Side-chain changes in a minibinder against a Pseudomonas CdiI immunity protein

The surface that the binder covers is mostly helical, with acidic residues scattered around a patch of nonpolar and aromatic side chains and a polar loop alongside. It belongs to the target, a CdiI immunity protein domain-containing protein from Pseudomonas. The binder, a 91-residue minibinder, faces it with its first and third helices.

Target sequence: MNTEFPELHDFFGAYFHQDWSAEHESAEQVLEAFLAESDVEILKAVQQELSILLGKKKNELELKEYLLKELSCYYSYWNTWEAGEVWLRHIASRLNFTIDSLC

Starting binder sequence: SISPEFKQLWSLLKKLYRLFREVQKAGEYDPEQEKEFEEIKEEIKKTAREYIKTGEKSPSYDRVIEKFDEFEKRMKEALEKKKKEKKEKKQ

Modelled complex:
């Protein structure tokens, strides 16, 4: 259980769980489902914590381990993204766009 | 490639996750949120029974049930806390 980023922990654990690829054809589809299913307050809570995490500037090894062990993220992002920070900024961009469209 | 019942279990877990976050953000106890929680629990139990009838054995089932038990416990605690807070405000 992560006490620093509880919103990120619950988001990744529910959507990017160990069996996510059995539910969706791609990680982007997982993200699309989250954005479509969640009210704006859930999106804002995840956005806020993601901003804080990105601001910590963890190096790639630290971030890879942290996502899996502390945030329950079972997506192997390195097969598609150059770095975890790049993938997380993509999520942040999608969150910003979706939140702005709802306000 | 996976059974519809297993897929539905994860879908119901996501509904519970979203409801849990709504409960966490609510200013006070909302009995409709508790009603929705009970409905989701019953649907999960029904879907789990249907999954067991398939005879399929999967470590994936243990994982979704473990996650459900975690959210169920946290949801019960969150709802009880709000009920206590509401009762204390009336006094």
């Amino acid at each position: 259980m992560n006490t620093e980023f509880p919103e990120l922990h619950d988001f990744f654990g529910a959507y990017f769980h160990q069996d996510w690829s059995a539910e969706h054809e791609s990680a982007e589809q997982v993200l699309e489902a989250f954005l479509a299913e969640s009210d704006v307050e859930i999106l804002k809570a995840v956005q806020q914590e993601l901003s804080i995490l990105l601001g910590k500037k963890k190096n790639e090894l630290e971030l890879k381990e942290y996502l899996l062990k502390e945030l329950s993220c079972y997506y192997s992002y390195w097969n598609t993204w150059e770095a975890g920070e790049v993938w997380l900024r993509h999520i942040a961009s999608r969150l910003n766009f979706t939140i702005d469209s709802l306000c | 490639s996976i059974s519809p019942e297993f897929k539905q279990l994860w879908s119901l877990l996501k509904k519970l996750y979203r409801l849990f976050r709504e409960v966490q953000k609510a200013g006070e106890y909302d009995p409709e949120q508790e009603k929705e929680f009970e409905e989701i629990k019953e649907e999960i139990k029904k879907t789990a029974r249907e999954y067991i009838k398939t005879g399929e054995k999967s470590p994936s089932y243990d994982r979704v049930i473990e996650k459900f038990d975690e959210f169920e416990k946290r949801m019960k605690e969150a709802l009880e806390k709000k009920k206590k807070e509401k009762k204390e405000k009336k006094q």

All structures and binding outcomes here are predicted by computer, and none is measured. Each variant is made from the baseline, meaning the best design so far, and is compared with it.

1. Binder Arg63, on helix 3, lies against target Gln18, hydrogen bonds to it and forms a salt bridge with target Asp19. True or false: R63Q changes binding very little? Prediction: false; modelled binding deteriorates, and the starting design remains the baseline. Gln63 still touches Gln18 and bonds to its backbone. The bridge to Asp19 disappears, while binder Lys25 gains one to target Asp39, so the contacts do not clearly explain the decline.

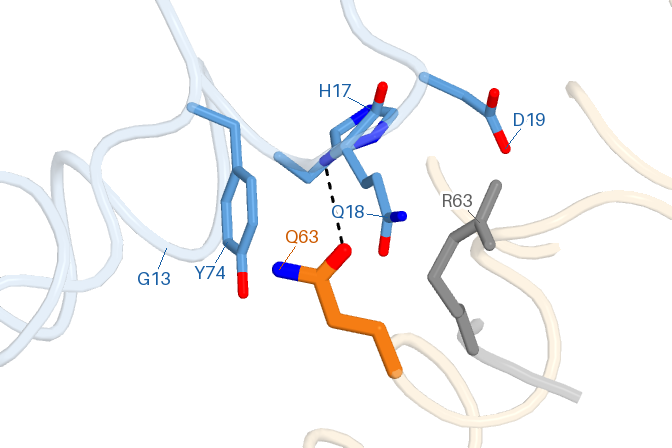
R63Q beside target Gly13, His17, Gln18, Asp19 and Tyr74, with the old side chain in gray, the new one in orange and target residues in blue. Only one of the repeated predictions is pictured each time, with dashes for its possible hydrogen bonds; a bond that most other predictions lack is treated as absent in the text.

2. On helix 1, binder Tyr17 rests against target Asp10, Phe11, Ala14, Tyr15 and Phe34, and binder Glu22 sits near the like charge of target Asp39. On helix 3, Glu70 grazes target Met1 and His9. Are Y17E, E22F and E70D together likely to make the binder stickier? Prediction: no, likely far less sticky, and the baseline stands. The variant cannot be reliably placed on the target. A carboxylate in a largely nonpolar patch beside Asp10 is a plausible cause, though the changes are not separated.

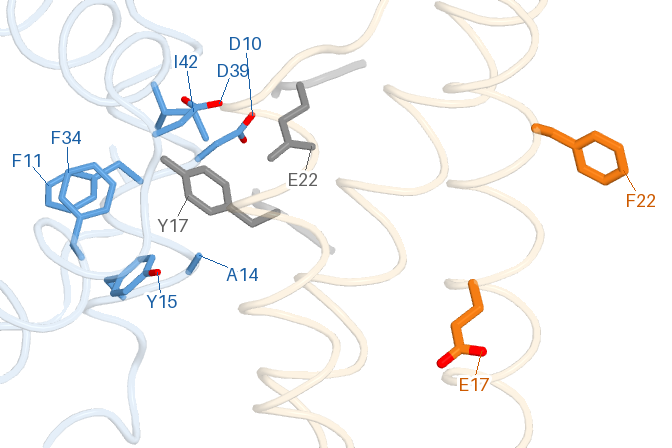
Y17E and E22F, laid onto the baseline's pose, with target Asp10, Phe11, Ala14, Tyr15, Phe34, Asp39 and Ile42.

3. Binder Phe20, a helical turn from Tyr17 and its patch, only brushes target Asp10, and Glu70 is similarly peripheral. In your view, do Y17I, F20L and E70I make the binder stick better? Prediction: no, computed binding is much worse, and none is kept. No dependable pose emerges. Being nonpolar may not be enough to replace the tyrosine ring, although the other changes could contribute.

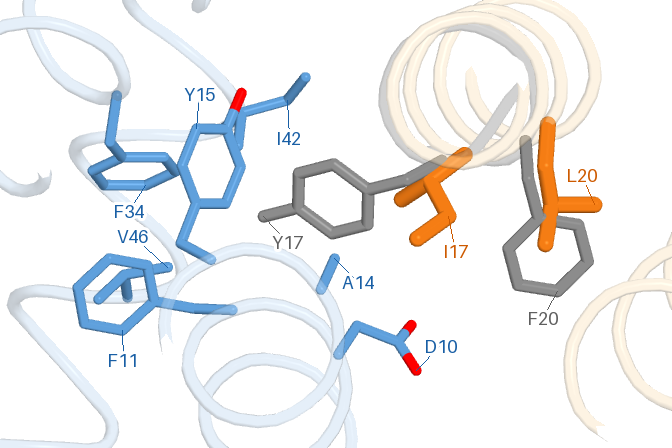
Y17I and F20L with target Asp10, Phe11, Ala14, Tyr15 and Phe34.

4. Binder Arg63 still engages target Gln18 and Asp19. Does R63G, which removes the side chain, give a better or a worse binder? Prediction: a better binder in the model, and it becomes the baseline. Gly63 hardly reaches Gln18. Binder Ile2 now meets target Asp19 and binder Lys14 meets target Ala14, while binder Trp10 leaves target Glu23. Removing the long arginine may let the binder settle differently, repaying the lost salt bridge.

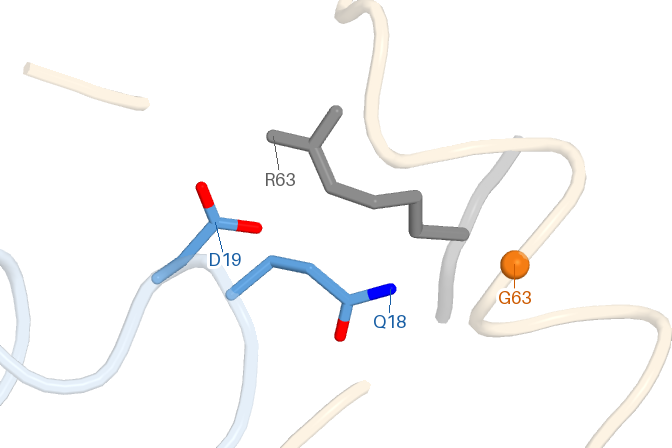
R63G beside target Gln18 and Asp19.

5. Binder Gly63 makes only glancing contact with target Gln18. True or false: G63E leaves binding much as it is? Prediction: false; computed binding deteriorates, so Gly63 stays. Glu63 leans on target His17 and hydrogen bonds to the side chain and backbone of Gln18. Target Asp19 gains contacts with binder Phe6 and Ser58 but loses those with Ile2 and Trp10. The new bonds may not make up for disturbing the tryptophan.

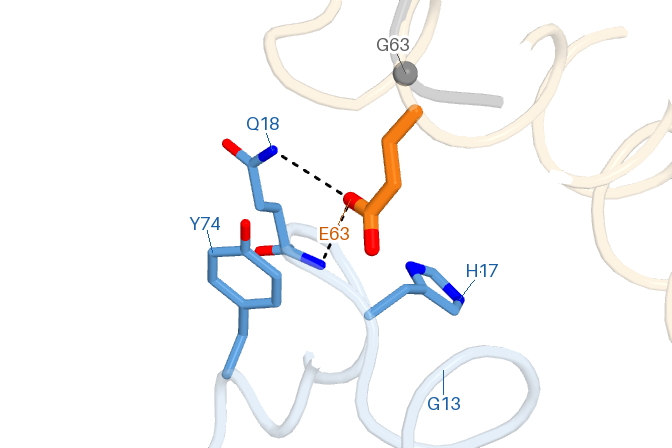
G63E beside target Gly13, His17, Gln18 and Tyr74.

6. Binder Phe71, on helix 3, presses against target Asp10. Is F71A likely to make the binder stickier? Prediction: no, likely less sticky, and Phe71 is retained. Ala71 has no lasting contact with the target. Despite small gains along helix 3, binder Tyr17 loses target Phe11 and Tyr15, and binder Lys14 loses its salt bridge to target Glu23. This suggests that the phenyl ring also helps hold helix 1 in position.

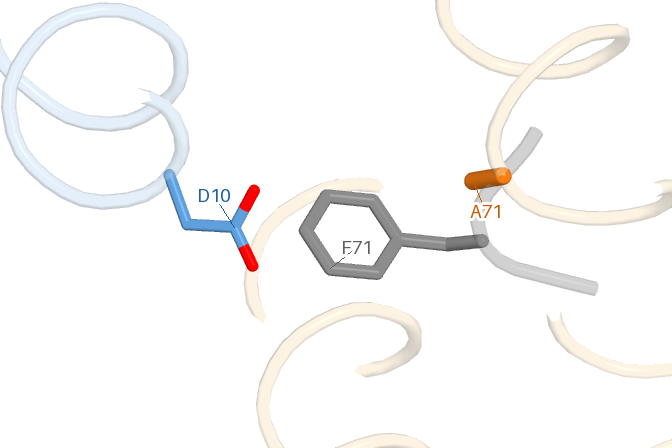
F71A beside target Asp10.

7. Binder Ile2, in the opening loop, touches target Asp19 and Ala22. On helix 1, Trp10 lies along target His17, Gln18 and Asp19, while Tyr17 covers its patch, now including target Ile42. Would you expect I2H, W10N and Y17W to make the binder stick better? Prediction: no, modelled binding is far worse, and the baseline is unchanged. The binder's placement becomes uncertain. Asparagine may be too small for the loop, or tryptophan too bulky for the patch, but no single change can be blamed.

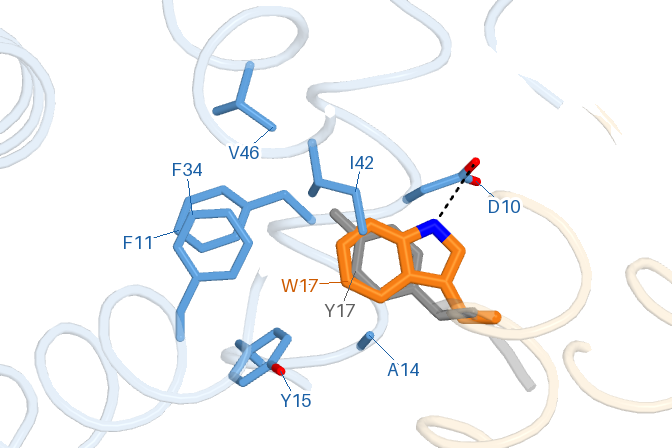
Y17W with target Asp10, Phe11, Ala14, Tyr15, Phe34 and Ile42.

8. Besides covering the target loop from His17 to Asp19, binder Trp10 hydrogen bonds to Asp19. Could you assess whether W10Q alone makes a better or a worse binder? Prediction: a much worse binder is expected, so Trp10 stays. There is no trustworthy pose from which to read contacts. Glutamine can also donate a hydrogen bond, so the missing ingredient is probably the broad, rigid indole surface.

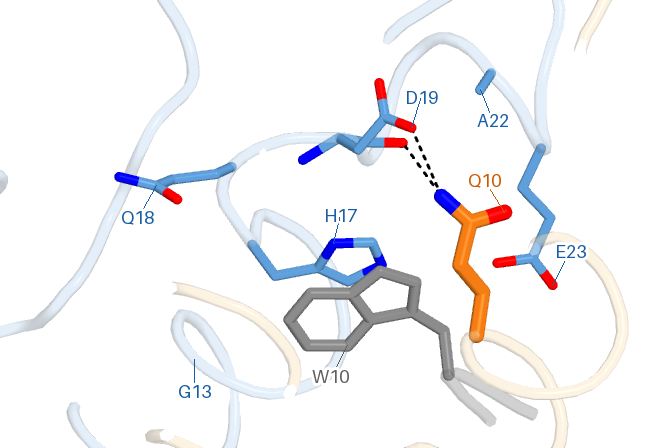
W10Q with target Gly13, His17, Gln18, Asp19, Ala22 and Glu23.

9. Binder Gln33, on helix 2, has no consistent contact with the target. True or false: Q33F changes binding very little? Prediction: true; computed binding is about the same, and the change is not carried forward. Phe33 finds no partner either, presumably because this position lies outside the interface. Binder Glu22 is no longer close to target Asp39, without evident benefit.

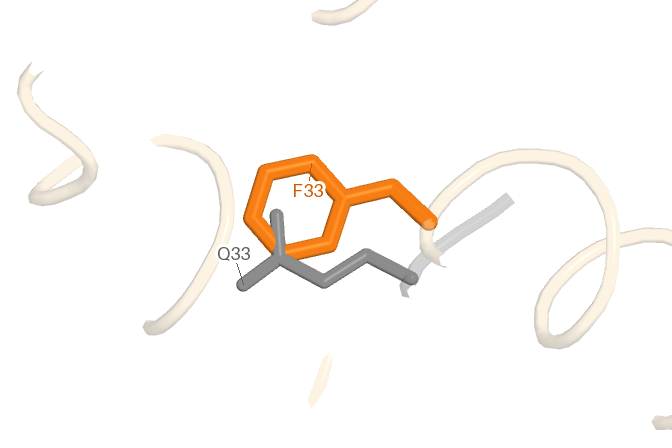
Q33F, with no target residue near enough to be drawn.

10. Binder Trp10 covers the target loop, Lys25 on helix 1 touches target Glu41, and Ser60 on helix 3 hydrogen bonds to target Asp19. Are W10S, K25N and S60R likely to make the binder stickier? Prediction: no, likely much less sticky, and all are dropped. Ser10 bonds to target Glu23 instead of the loop, Asn25 has no stable partner, and Arg60 lies against target Asp19 and Ala22. Losing the indole probably matters, as with W10Q, though its share is not isolated here.

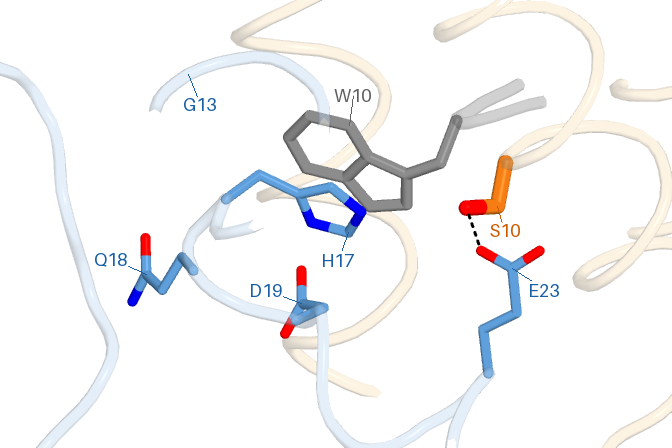
W10S with target Gly13, His17, Gln18, Asp19 and Glu23.

11. Binder Tyr17 spans target Asp10, Phe11, Ala14, Tyr15, Phe34 and Ile42. In your view, does Y17L alone make the binder stick better? Prediction: no, it makes modelled binding far worse, and Tyr17 remains. Of that patch, Leu17 reaches only Asp10. The neighbouring binder Arg18 also loses its hydrogen bond to target Tyr15 and its contact with Ile42. Leucine appears to lack the length and flat shape needed to fill this site.

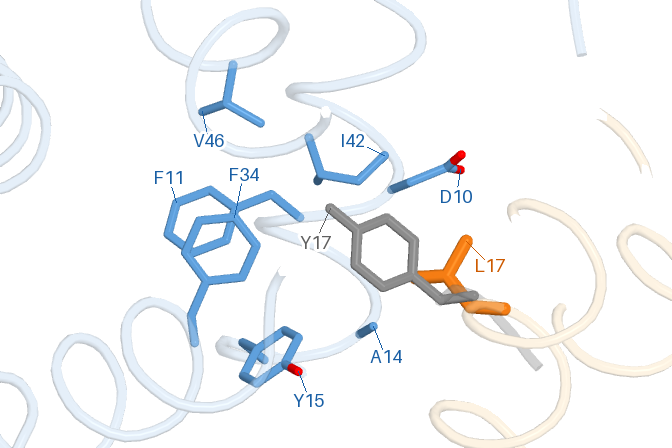
Y17L with target Asp10, Phe11, Ala14, Tyr15, Phe34 and Ile42.

12. Binder Lys25 rests against target Glu41. Does K25R turn this into a better or a worse binder? Prediction: a better binder is expected, and K25R joins R63G in the baseline. Arg25 keeps the Glu41 contact and adds a salt bridge to target Asp39, while binder Ser60 comes against target Gln18. The longer side chain, with its flat, charged tip, probably engages this acidic edge more fully.

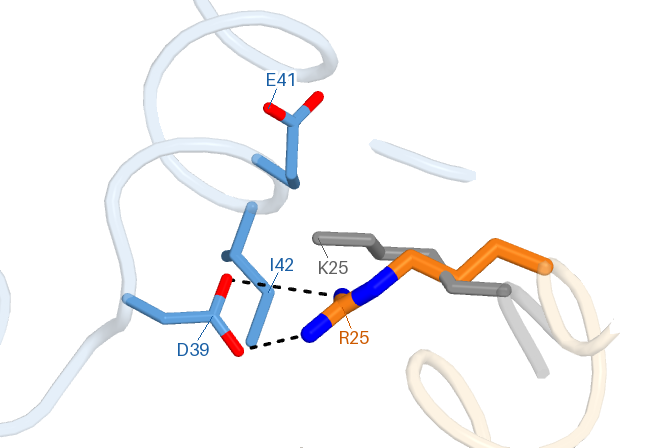
K25R beside target Asp39, Glu41 and Ile42.

13. Early in helix 1, binder Phe6 skims target Asp19 and binder Lys7 skims target Ala22 and Glu23. Further along, Tyr17 fills its patch. True or false: F6N, K7D and Y17V together have little effect on binding? Prediction: false; computed binding deteriorates sharply, and the baseline holds. Asn6 hydrogen bonds to Asp19, Asp7 brings a negative charge near Glu23, and Val17 scarcely reaches target Asp10 and Ala14. The vacated patch is a likely cause, given Y17L, and repulsion may add to it.

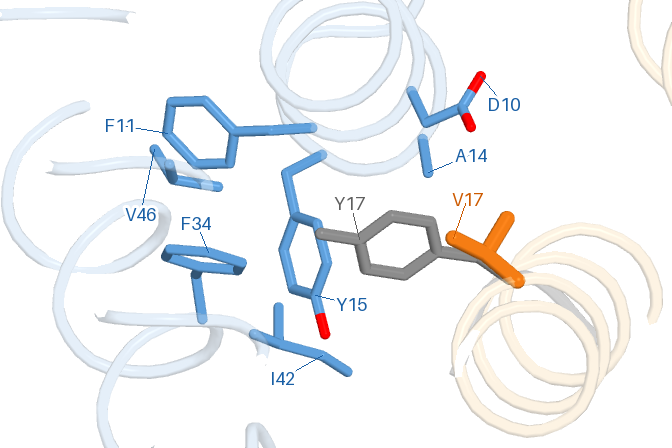
Y17V with target Asp10, Phe11, Ala14, Tyr15, Phe34 and Ile42.

14. Binder Lys14, on helix 1, lies against target Tyr15 and pairs with target Glu23. Binder Phe71 touches target Asp10, while Glu70 has no regular partner. Are K14G, E70A and F71L likely to make the binder stickier? Prediction: no, likely far less sticky, and none is adopted. No reliable complex emerges. Glycine removes a charge pair and may loosen the helix, and leucine may substitute poorly for the ring, but these effects cannot be told apart.

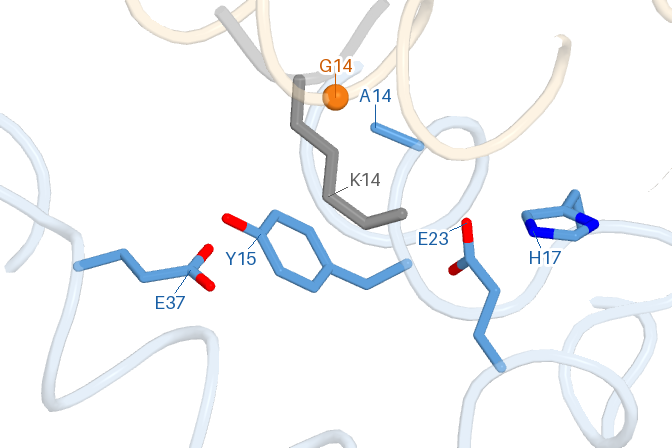
K14G with target Ala14, Tyr15, His17, Glu23 and Glu37.

15. Binder Arg25 pairs with target Asp39 and touches target Glu41. Would you say that R25Y makes the binder stick better? Prediction: no, modelled binding stays roughly where it is, and Arg25 is kept. Tyr25 gives up the salt bridge but lies against target Glu41 and Ile42 and hydrogen bonds to target Glu7. The two ways of holding this edge seem to be of similar value.

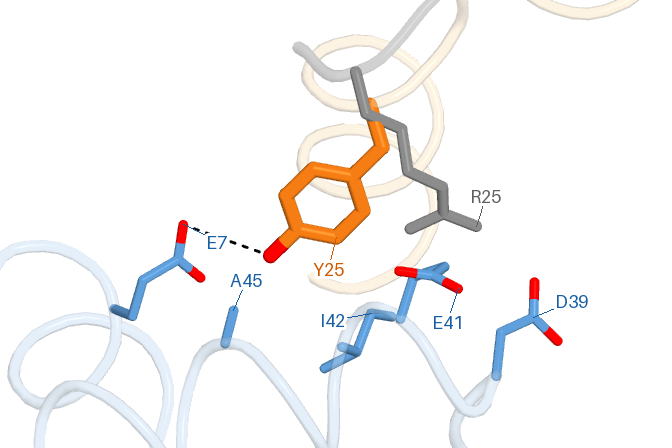
R25Y with target Glu7, Asp39, Glu41, Ile42 and Ala45.

16. Binder Lys14 contacts target Tyr15 and forms a salt bridge with target Glu23. Could you assess whether K14R gives a better or a worse binder? Prediction: neither; computed binding stays comparable, and the baseline keeps lysine. Arg14 preserves both interactions and also touches target Ala14, while binder Trp10 slips off target Gln18. Either long, positive side chain apparently serves.

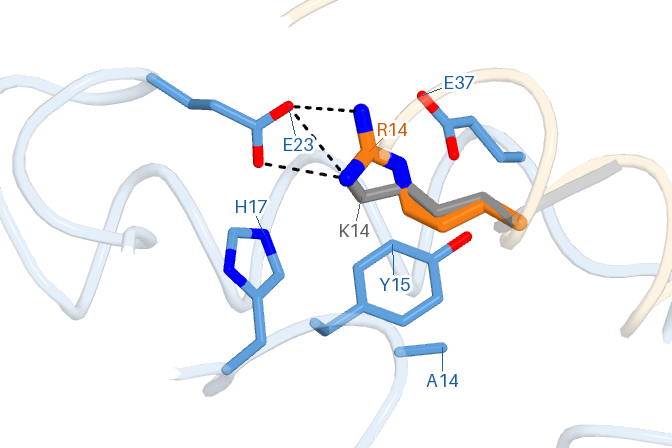
K14R with target Ala14, Tyr15, His17, Glu23 and Glu37.

17. Binder Phe6 and Gly63 lightly touch target Asp19 and Gln18, respectively. Binder Arg21, on helix 1, forms salt bridges with target Glu7 and Asp10, touches target Ile42 and bonds to the backbone of target Pro6. True or false: F6K, R21K and G63E together change binding very little? Prediction: false; modelled binding improves, and all three are carried forward. Lys6 forms a salt bridge with Asp19, and Lys21 keeps the arginine's partners except Pro6. Glu63 hydrogen bonds to Gln18 and meets target His17 and Tyr74, while binder Lys67 gains target Gly13 and Ser72. Unlike with G63E alone, binder Trp10 keeps its hold on Asp19. The glutamate's effect may depend on its surroundings, and no one change can take the credit.

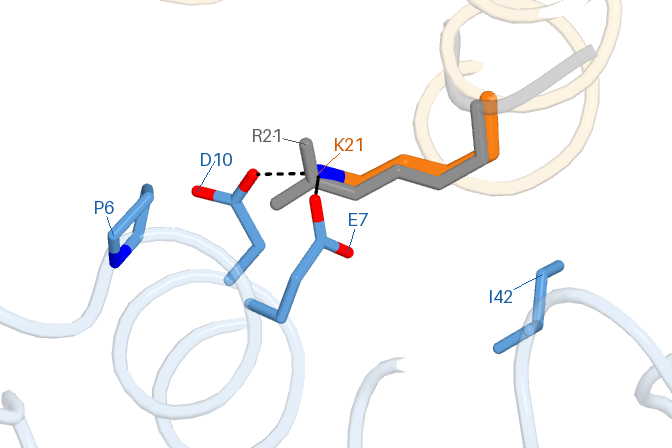
R21K with target Pro6, Glu7, Asp10 and Ile42.

The best design overall is variant 17, which differs from the start by F6K, R21K, K25R and R63E. It is predicted to bind far better than the start, and its interface is modelled with confidence.

Final binder sequence: SISPEKKQLWSLLKKLYRLFKEVQRAGEYDPEQEKEFEEIKEEIKKTAREYIKTGEKSPSYDEVIEKFDEFEKRMKEALEKKKKEKKEKKQ

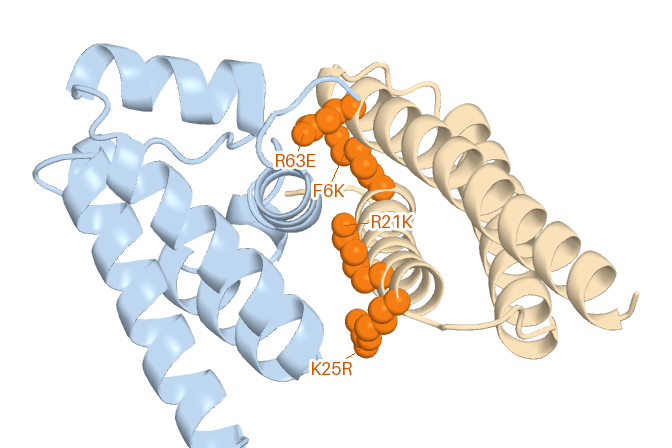
The whole final complex, with the target in pale blue, the binder in pale orange and side chains that differ from the start as orange spheres.

The predictions favor a binder with two aromatic anchors on helix 1: Tyr17 in the target patch around Phe11, Ala14, Tyr15 and Phe34, and Trp10 on the target loop from His17 to Asp19. Binder Phe71 appears to support them from helix 3.

Around the anchors, the predictions favor long, positive side chains facing the target's acids: binder position 6 toward Asp19, 14 toward Glu23, 18 toward Glu37, 21 toward Glu7 and Asp10, and 74 toward Asp10. Of these, 18 and 74 are never varied, and 6 and 21 change only in combinations. Position 25 does comparably with arginine or tyrosine. Position 63 seems to depend on context, with glycine favored among single changes and glutamate present in the best combination.

The predictions argue against replacing either anchor, even with another nonpolar residue at 17, and against cutting back Phe71. They also caution against judging a change by its own new hydrogen bonds, which can come at the expense of an anchor's contacts.